# Mutating a minibinder against RimM

The target is ribosome maturation factor RimM from Siphonobacter.

Target sequence: MTKEDCYELGRITRVHGLKGELQLLFEVDDPFEYEELDSVLIEQKGQLIPFFVEQLNIQPNRIIAKFEEVDSIDKAQTLVGSKLWLTLDNLPDLDKGQFYYHDVVGYQVVDKTLGPLGTVREFASFSHQDILVMDYQGKEVLIPVINEMIGEADHDQQLLHVSLPEGLLDIYLSESSKDDGDEEEEHA

Starting binder: MKKKKKSIEKKILKIIAIPIIKKLFKIMKENRKPSHHTYARFWGPDDENVSPEGQLMLALFRILKLLQ

The predicted pose of the binder on its target:
């Protein structure tokens, strides 16, 4: 089992109670999608080890789990700080028009007006805003993941549709240019 | 007269907006981190979870789009 086949669910934050329960933090959009979780992968020394869930109580302000064979404070304490992972087949179904980031890496980006552009390299974030990083003509083009610009994925043709504002690409294509030269030098 | 004034105003707005957008993109490029999300958080027409930075970027790109 490799991390490439998994996604990060969250981490274990602290021991809860006296009988091996643990408080978790889920780092996903909607923790309540996971109320029926049977098992989780806990990262230990870079390896993903399966643990079965006996009880999982998800509330808006805390998540408490009891894992099988974790029955003491001492054992529970050894897991604090560990990252939680799930296999990709545990991902919730998405609404129509949504896509998982990992599904579209490598897709051809196609603009509504400009036609085919580059390829999806990865997704990043700046502060709290997700960013699509596109490889285009040997440059990185950063496109905010917002509804106005990011459209649908066509998984059959491996296309990601976008609608970029005019001039956005020119900003990035001039990146290797001397942006200082656009100061207009007319400082009069 | 009316068309000539509108063309000049549009050119002036481009001069102001483009440097701001370039600076924003440079800041994004230099300060980006790997995304922790598994899918797009802003989906559908009710995408209210746009960050302040995202709202600013959207506004700037809308201005740029209107100037085209």
């Amino acid at each position: 089992m490799t991390k490439e086949d998994c996604y990060e669910l969250g981490r274990i934050t602290r021991v809860h109670g006296l009988k091996g329960e643990l408080q978790l933090l889920f780092e996903v959009d909607d923790p309540f999608e996971y109320e029926e979780l049977d098992s989780v992968l806990i990262e230990q020394k870079g390896q993903l080890i399966p643990f079965f869930v006996e009880q999982l109580n998800i509330q808006p302000n805390r998540i408490i789990a009891k894992f099988e064979e974790v029955d003491s404070i001492d054992k529970a304490q050894t897991l604090v700080g560990s990252k939680l992972w799930l296999t990709l087949d545990n991902l919730p179904d998405l609404d129509k028009g949504q896509f998982y980031y990992h599904d579209v890496v490598g897709y051809q980006v196609v603009d509504k007006t400009l036609g085919p552009l580059g390829t999806v390299r990865e997704f990043a974030s700046f502060s709290h805003q997700d960013i699509l990083v596109m490889d285009y003509q040997g440059k990185e083009v950063l496109i905010p993941v917002i509804n106005e610009m990011i459209g649908e994925a066509d998984h059959d043709q491996q296309l990601l549709h976008v609608s970029l504002p005019e001039g956005l690409l020119d900003i990035y294509l001039s990146e290797s240019s001397k942006d200082d030269g656009d100061e207009e030098e007319e400082h009069a | 007269m009316k068309k000539k004034k509108k063309s000049i105003e549009k050119k002036i707005l481009k001069i102001i907006a483009i440097p701001i957008i370039k600076k924003l993109f440079k800041i994004m490029k230099e300060n980006r981190k790997p995304s922790h999300h598994t899918y797009a958080r802003f989906w559908g027409p009710d995408d209210e979870n746009v960050s302040p930075e995202g709202q600013l970027m959207l506004a700037l790109f809308r201005i740029l789009k209107l100037l085209q």

All structures and binding outcomes here are computed predictions, with no experiments behind them.

## Valine in place of Ser35

Problem: What does a small hydrophobic side chain do at this position in the binder's loop?

Solution: It brings a large predicted gain, and this variant becomes the parent sequence. Serine lies against target Phe123 and Ala124. Valine keeps both contacts and adds target Tyr101, although a backbone hydrogen bond to Phe123 goes. Its methyl groups probably suit these nonpolar surfaces better than a hydroxyl does. Nearby, binder His37 gains contacts with target Glu27, Val28 and Asp29.

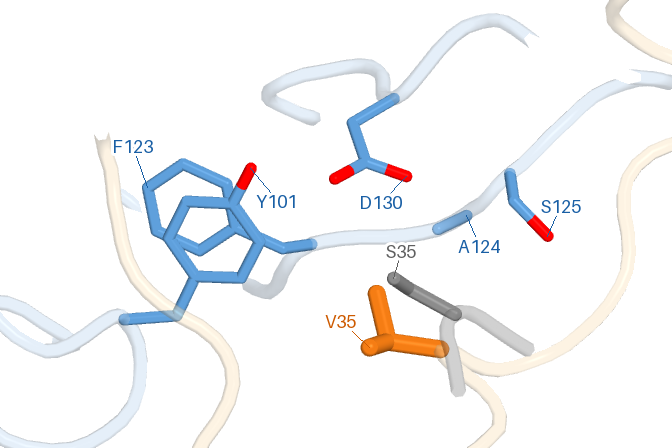
Valine (orange) in place of Ser35 (gray), with target residues including Tyr101, Phe123 and Ala124 in blue. Throughout, dashed lines are the polar contacts of just the one model drawn; the description keeps to bonds found in a majority of the models.

## Arginine in place of Ile15, glutamate in place of Arg41, leucine in place of Lys65

Problem: How do charge changes in both helices and the loop affect binding?

Solution: The variant is predicted to bind much more weakly and is dropped. Binder Arg41 forms salt bridges with target Asp29 and Glu33, whereas glutamate puts a like charge beside Asp29, and the binder shifts. Repulsion is a plausible cause, though it is not isolated. Binder Leu65 gains target Met149 and Pro165, while position 15 makes no lasting contact.

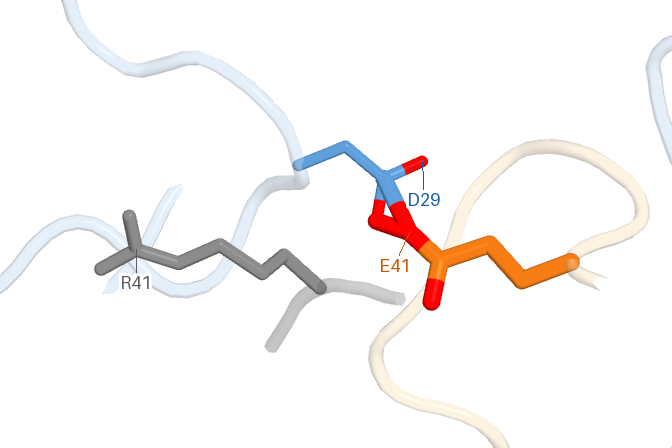
Glutamate in place of Arg41 near target Asp29, with the old binder overlaid on the new pose.

## Threonine in place of Ser51, glutamine in place of Glu53

Problem: What follows from conservative mutations where the loop meets the second helix?

Solution: The pair is expected to reduce affinity, so the parent sequence stays. Threonine keeps the hydrogen bond to target Gln129 but loses contact with His128. Glutamine still touches target Ser127, but gives up the hydrogen bond to it and the contact with Phe126. Either loss could matter.

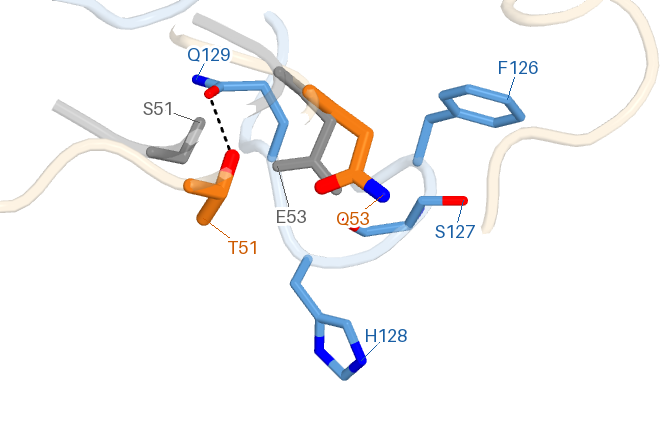
Threonine in place of Ser51 and glutamine in place of Glu53, beside target Phe126 through Gln129.

## Valine in place of Ala40

Problem: Does extra bulk matter at this loop position?

Solution: The mutation is predicted to be neutral and is not kept. Both residues touch target Tyr101 and share a backbone hydrogen bond with it, so the added carbons find no new partner.

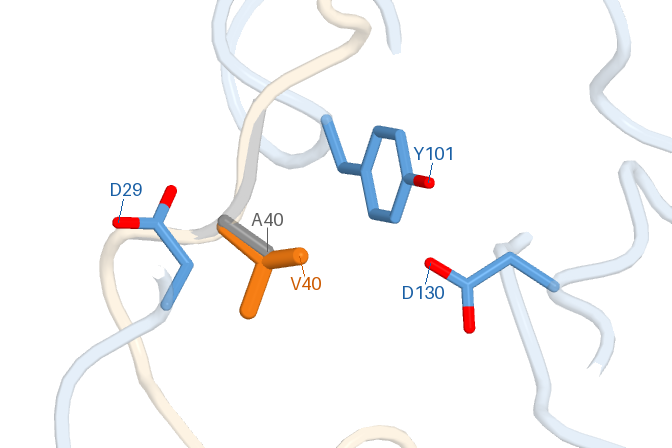
Valine in place of Ala40, with target Asp29, Tyr101 and Asp130.

## Leucine in place of Glu53

Problem: What happens when this acid in the second helix becomes hydrophobic?

Solution: Predicted affinity is about the same, and the parent sequence stands. Leucine loses the hydrogen bond to target Ser127 but rests against Phe126 and Gln129. The charge appears dispensable, perhaps because packing compensates.

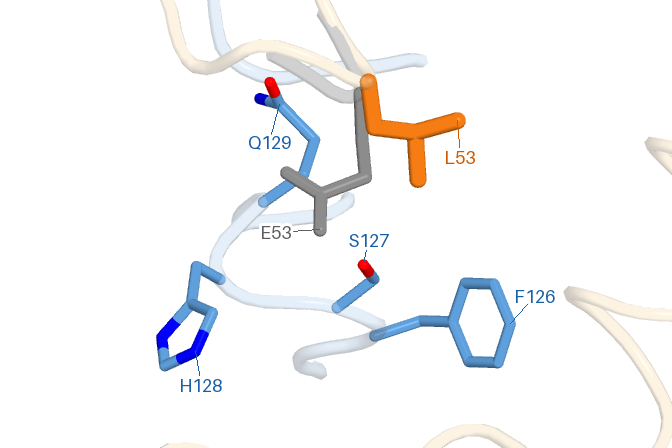
Leucine in place of Glu53, with target Phe126, Ser127 and Gln129.

## Tyrosine in place of Phe42, alanine in place of Pro45

Problem: How does the loop respond to gaining a hydroxyl and losing a proline?

Solution: This variant is predicted to destabilize the complex and is set aside. Binder Phe42 sits among target Phe99, Val145, Asn147 and Ile150, while tyrosine, in a shifted pose, meets Leu94 and Tyr100 instead. Alanine loses proline's contacts with target Gly97 and Asn147. The hydroxyl may fit the largely nonpolar site poorly, or the loop may miss proline's stiffness.

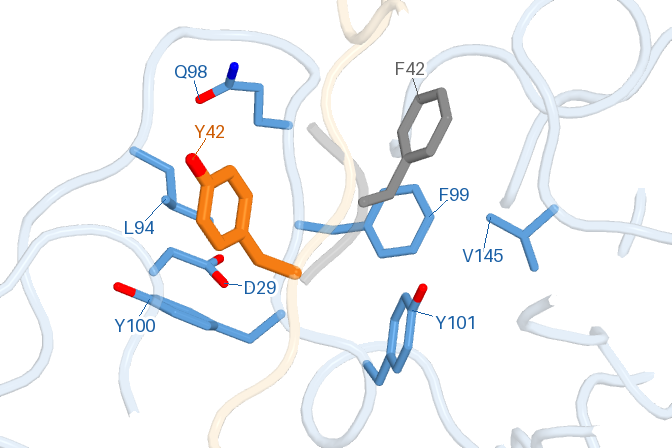
Tyrosine in place of Phe42, with target Leu94, Phe99, Tyr100 and Val145.

## Phenylalanine in place of Val35

Problem: How does an aromatic ring compare with valine in the loop?

Solution: No real change in affinity is predicted, and valine stays. The ring keeps valine's partners and also reaches target Ser125 and Asp130, but binder His37 loses target Val28 and Asp29. These changes may cancel out.

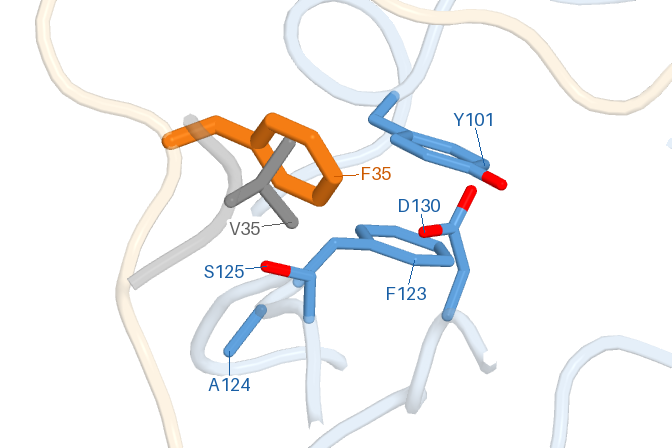
Phenylalanine in place of Val35, with target Tyr101, Phe123, Ser125 and Asp130.

## Arginine in place of Lys11, glutamine in place of Arg32, glutamate in place of Asp47

Problem: What comes of removing a loop charge alongside two mutations that preserve charge?

Solution: The result is a predicted loss, and none is kept. Glutamine still touches target Ala124 but cannot make arginine's salt bridges to Glu122 and Glu140. That seems the likeliest cause, since binder position 11 has no stable partner and position 47 keeps its backbone hydrogen bond to target Asn147.

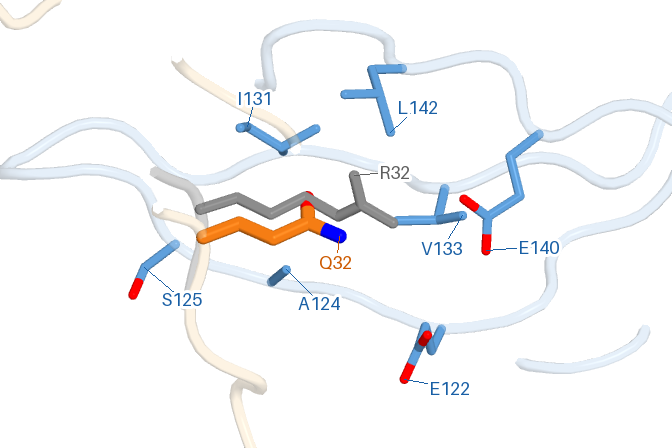
Glutamine in place of Arg32, with target Glu122, Ala124 and Glu140.

## Tyrosine in place of Phe25, isoleucine in place of Lys65

Problem: What if the first helix gains a hydroxyl and the second a hydrophobic residue?

Solution: The combination is predicted to be deleterious and is discarded. Tyrosine keeps target Tyr172, adds Leu142 and hydrogen bonds to the Glu140 backbone, while isoleucine meets target Pro165. These gains do not explain the outcome, although binder Ser51 and Glu53 lose contact with target His128 and Phe126, respectively.

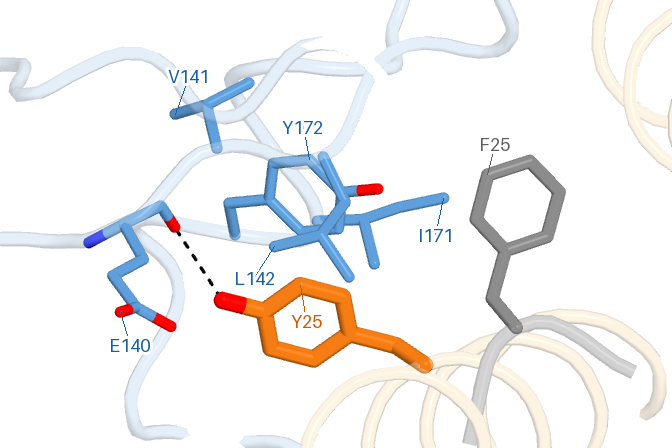
Tyrosine in place of Phe25, with target Glu140, Leu142 and Tyr172.

## Glycine in place of Trp43

Problem: What is the effect of removing the loop's largest side chain?

Solution: Weaker binding is predicted, so tryptophan remains. Glycine preserves a backbone hydrogen bond to target Gln98 but loses the contacts with Asp29 and Asp30. Binder Pro45 and Asp47 also lose their hydrogen bonds to target Asn147, suggesting that tryptophan helps hold the loop in shape.

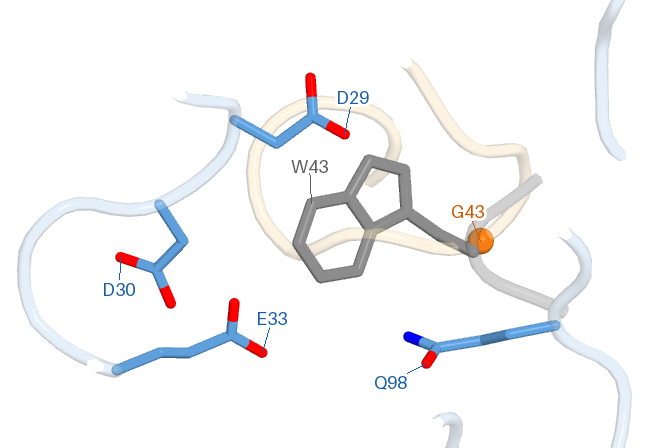
Glycine in place of Trp43, with target Asp29, Asp30 and Gln98.

## Aspartate in place of Gly44, threonine in place of Gly54

Problem: What happens when glycines in the loop and second helix acquire side chains?

Solution: The variant is predicted to bind more tightly and becomes the parent sequence. Aspartate hydrogen bonds to target Gln98, which glycine only grazes. Threonine maintains a hydrogen bond to target Gln129 and adds Pro144 and Ile146, a mixed surface that plausibly suits its hydroxyl and methyl groups. The binder also repositions, bringing its Thr38 against target Glu8 and Trp85. Neither mutation can take sole credit.

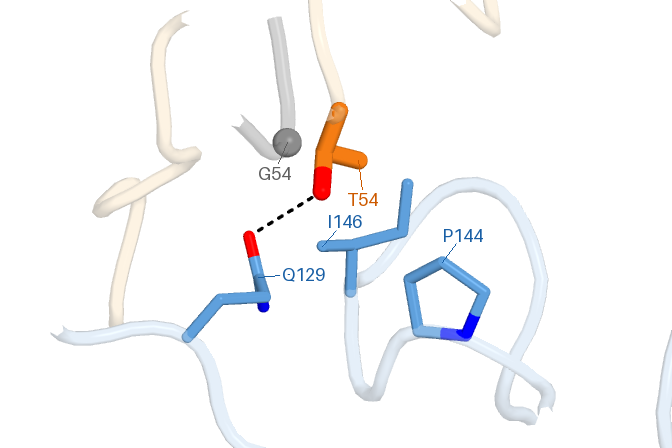
Threonine in place of Gly54 near target Gln129, Pro144 and Ile146, with the old binder overlaid on the new pose.

## Lysine in place of Ile18, leucine in place of Val35, histidine in place of Asn49

Problem: How does a new charge in the first helix combine with two larger loop residues?

Solution: Affinity is expected to fall, and the parent sequence is retained. Leucine reproduces valine's contacts, but histidine loses asparagine's hydrogen bond to the backbone of target His128, and lysine loses a marginal contact with target Ile171. Binder Thr38 also leaves target Glu8 and Trp85. The cost may therefore arise away from position 35.

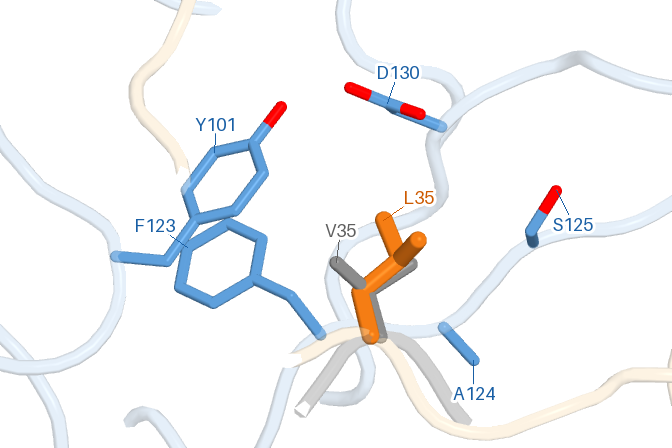
Leucine in place of Val35, with target Tyr101, Phe123, Ala124 and Ser125.

## Threonine in place of Phe42

Problem: How does a small polar residue compare with this loop aromatic?

Solution: The exchange is predicted to be neutral and is not carried forward. In the current pose, phenylalanine contacts target Leu94, Gln98 and Tyr100. Threonine keeps Tyr100 and hydrogen bonds to target Asp29, which may offset the lost packing.

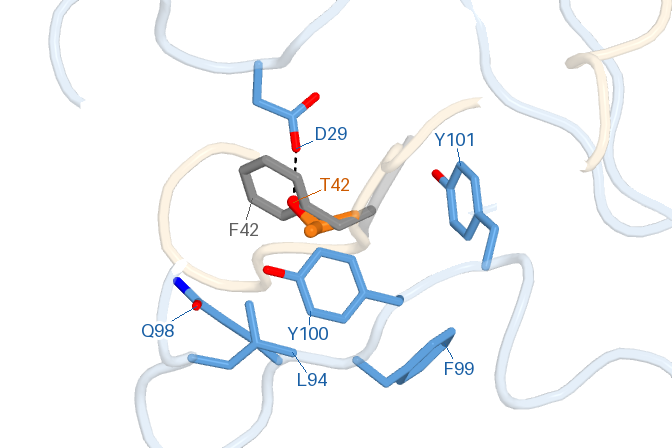
Threonine in place of Phe42, with target Asp29, Leu94, Gln98 and Tyr100.

## Leucine in place of Met28, lysine in place of His36, isoleucine in place of Tyr39

Problem: What do these mutations in the first helix and adjoining loop do together?

Solution: They are expected to enhance affinity, and all three enter the parent sequence. Leucine keeps methionine's contacts with target Phe126 and Ile131. Where histidine has no regular partner, lysine forms a salt bridge with target Glu8, despite lying near the positive target Lys83. Isoleucine also settles against Glu8, which tyrosine only brushes. Closer engagement of Glu8 may explain the gain, but no mutation is tested alone.

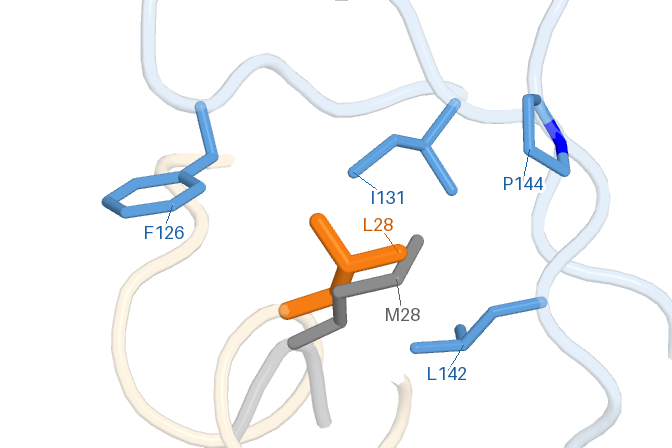
Leucine in place of Met28, with target Phe126, Ile131, Leu142 and Pro144.

## Isoleucine in place of Phe25, glycine in place of Thr38, aspartate in place of Glu48

Problem: What results from smaller side chains in the first helix and loop?

Solution: A large loss is predicted, and the variant is rejected. Isoleucine retains target Tyr172 but loses Leu142 and Leu168. Glycine gives up threonine's hydrogen bonds to target Glu8 and its contact with Trp85, pairing with the Tyr101 backbone instead. Aspartate keeps only part of the hydrogen bonding to target Asn147. As the pose moves, binder Lys36 and Ile39 also leave Glu8, so several losses probably add up.

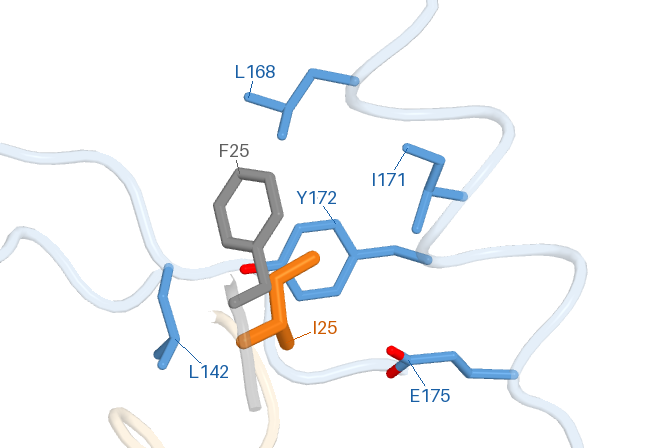
Isoleucine in place of Phe25, with target Leu142, Leu168 and Tyr172.

## Valine in place of Ile18, tyrosine in place of Arg32, glutamine in place of Leu58

Problem: How does the binder fare with a mutation in each helix and a new loop aromatic?

Solution: The set is predicted to be strongly deleterious and is not adopted. No reliable arrangement of the complex emerges, so the new contacts are unknown. In the parent sequence, Arg32 forms a salt bridge with target Glu140, Leu58 lies against target Ile146, and Ile18 skims target Ile171. Removing the charge and making position 58 polar could both contribute.

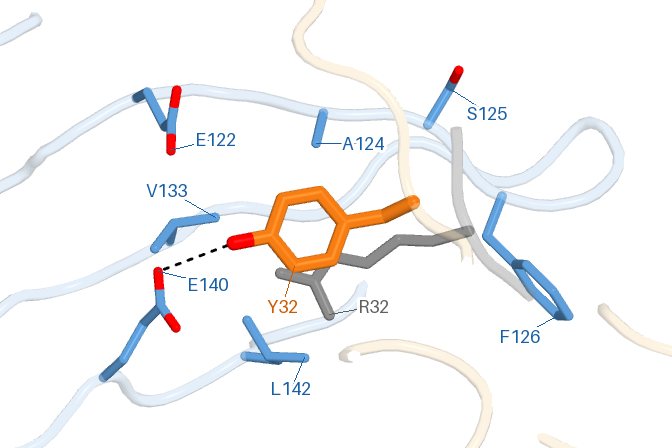
Tyrosine in place of Arg32, with target Glu122, Ala124, Glu140 and Leu142.

## Asparagine in place of Phe42

Problem: What does an amide do at this loop position?

Solution: It is predicted to destabilize the complex, so phenylalanine stays. The ring's contacts with target Asp29, Leu94, Gln98 and Tyr100 give way to a faint one with Asn147. The binder shifts, and its Lys36 loses the salt bridge to target Glu8. Because threonine is tolerated in an earlier parent sequence, the issue may be failure to stay on this patch rather than polarity itself.

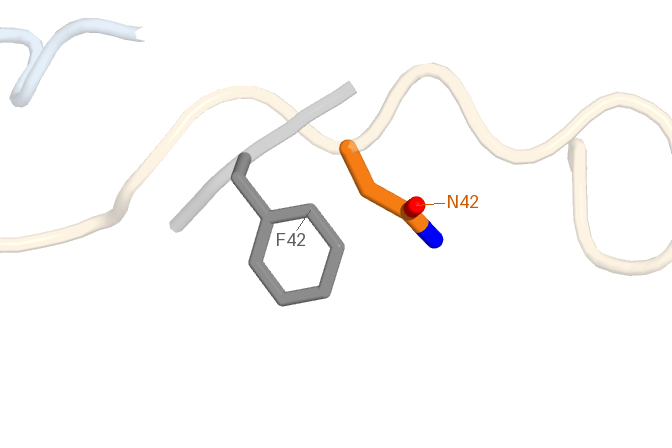
Asparagine in place of Phe42, with the old binder overlaid on the new pose and no target residue near enough to draw.

## Phenylalanine in place of Ala40, glycine in place of Trp43

Problem: What if the loop gains an aromatic at one position and loses one at another?

Solution: Much weaker binding is predicted, leaving the parent sequence unchanged. Binder Trp43 now nestles among target Phe99, Val145, Ile146, Asn147 and Ile150, whereas glycine scarcely reaches Asn147. Phenylalanine trades alanine's contacts with target Tyr7 and Tyr100 for Tyr101, and the pose changes. Emptying the hydrophobic site probably matters, as glycine alone is also unfavorable earlier, but the added ring may contribute.

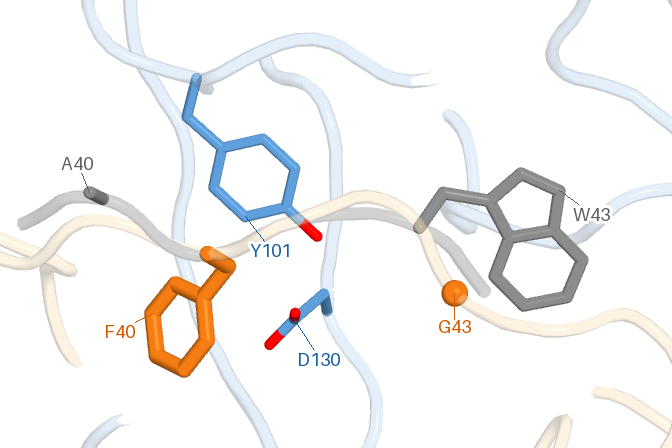
Phenylalanine in place of Ala40 and glycine in place of Trp43, with target Tyr101 and Asp130 and the old binder overlaid on the new pose.

## The resulting design and what RimM wants from a binder

The best design carries Leu28, Val35, Lys36, Ile39, Asp44 and Thr54. Its interface is modelled with confidence, and it is predicted to bind much more tightly than the starting binder.

Final binder: MKKKKKSIEKKILKIIAIPIIKKLFKILKENRKPVKHTIARFWDPDDENVSPETQLMLALFRILKLLQ

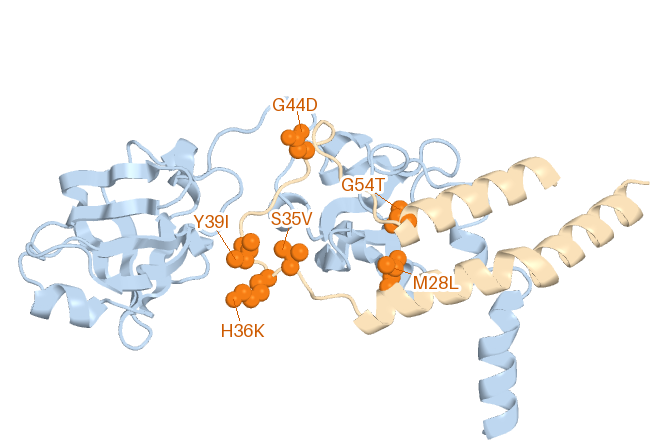
The final complex, with the target pale blue, the binder pale orange and side chains that differ from the start as orange spheres.

The predictions favor hydrophobic anchors in the loop. Binder position 35 suits a nonpolar residue against target Phe123 and Ala124, and valine is enough. Tryptophan at 43 fills the site around target Phe99, Val145 and Ile150. Position 42 does best with a residue that stays against target Tyr100 in the later poses, as phenylalanine and threonine do. On the helices, binder Phe25 and Phe61 cover the region around target Leu168, Leu28 meets target Phe126 and Ile131, and Leu58 meets target Ile146.

Around these anchors, the predictions favor matched polar partners, though the evidence comes from combined mutations. Positive side chains at binder positions 32, 36 and 41 face target Glu140, Glu8 and Asp130, respectively. Binder Thr38, Asp44 and Thr54 hydrogen bond to target Glu8, Gln98 and Gln129.

The predictions argue against glycine at 43 and asparagine at 42 and, less directly, against losing the positive charge at 32 or 41 or trimming positions 25 and 38. Extra bulk alone at 35 or 40 brings no predicted benefit over valine and alanine.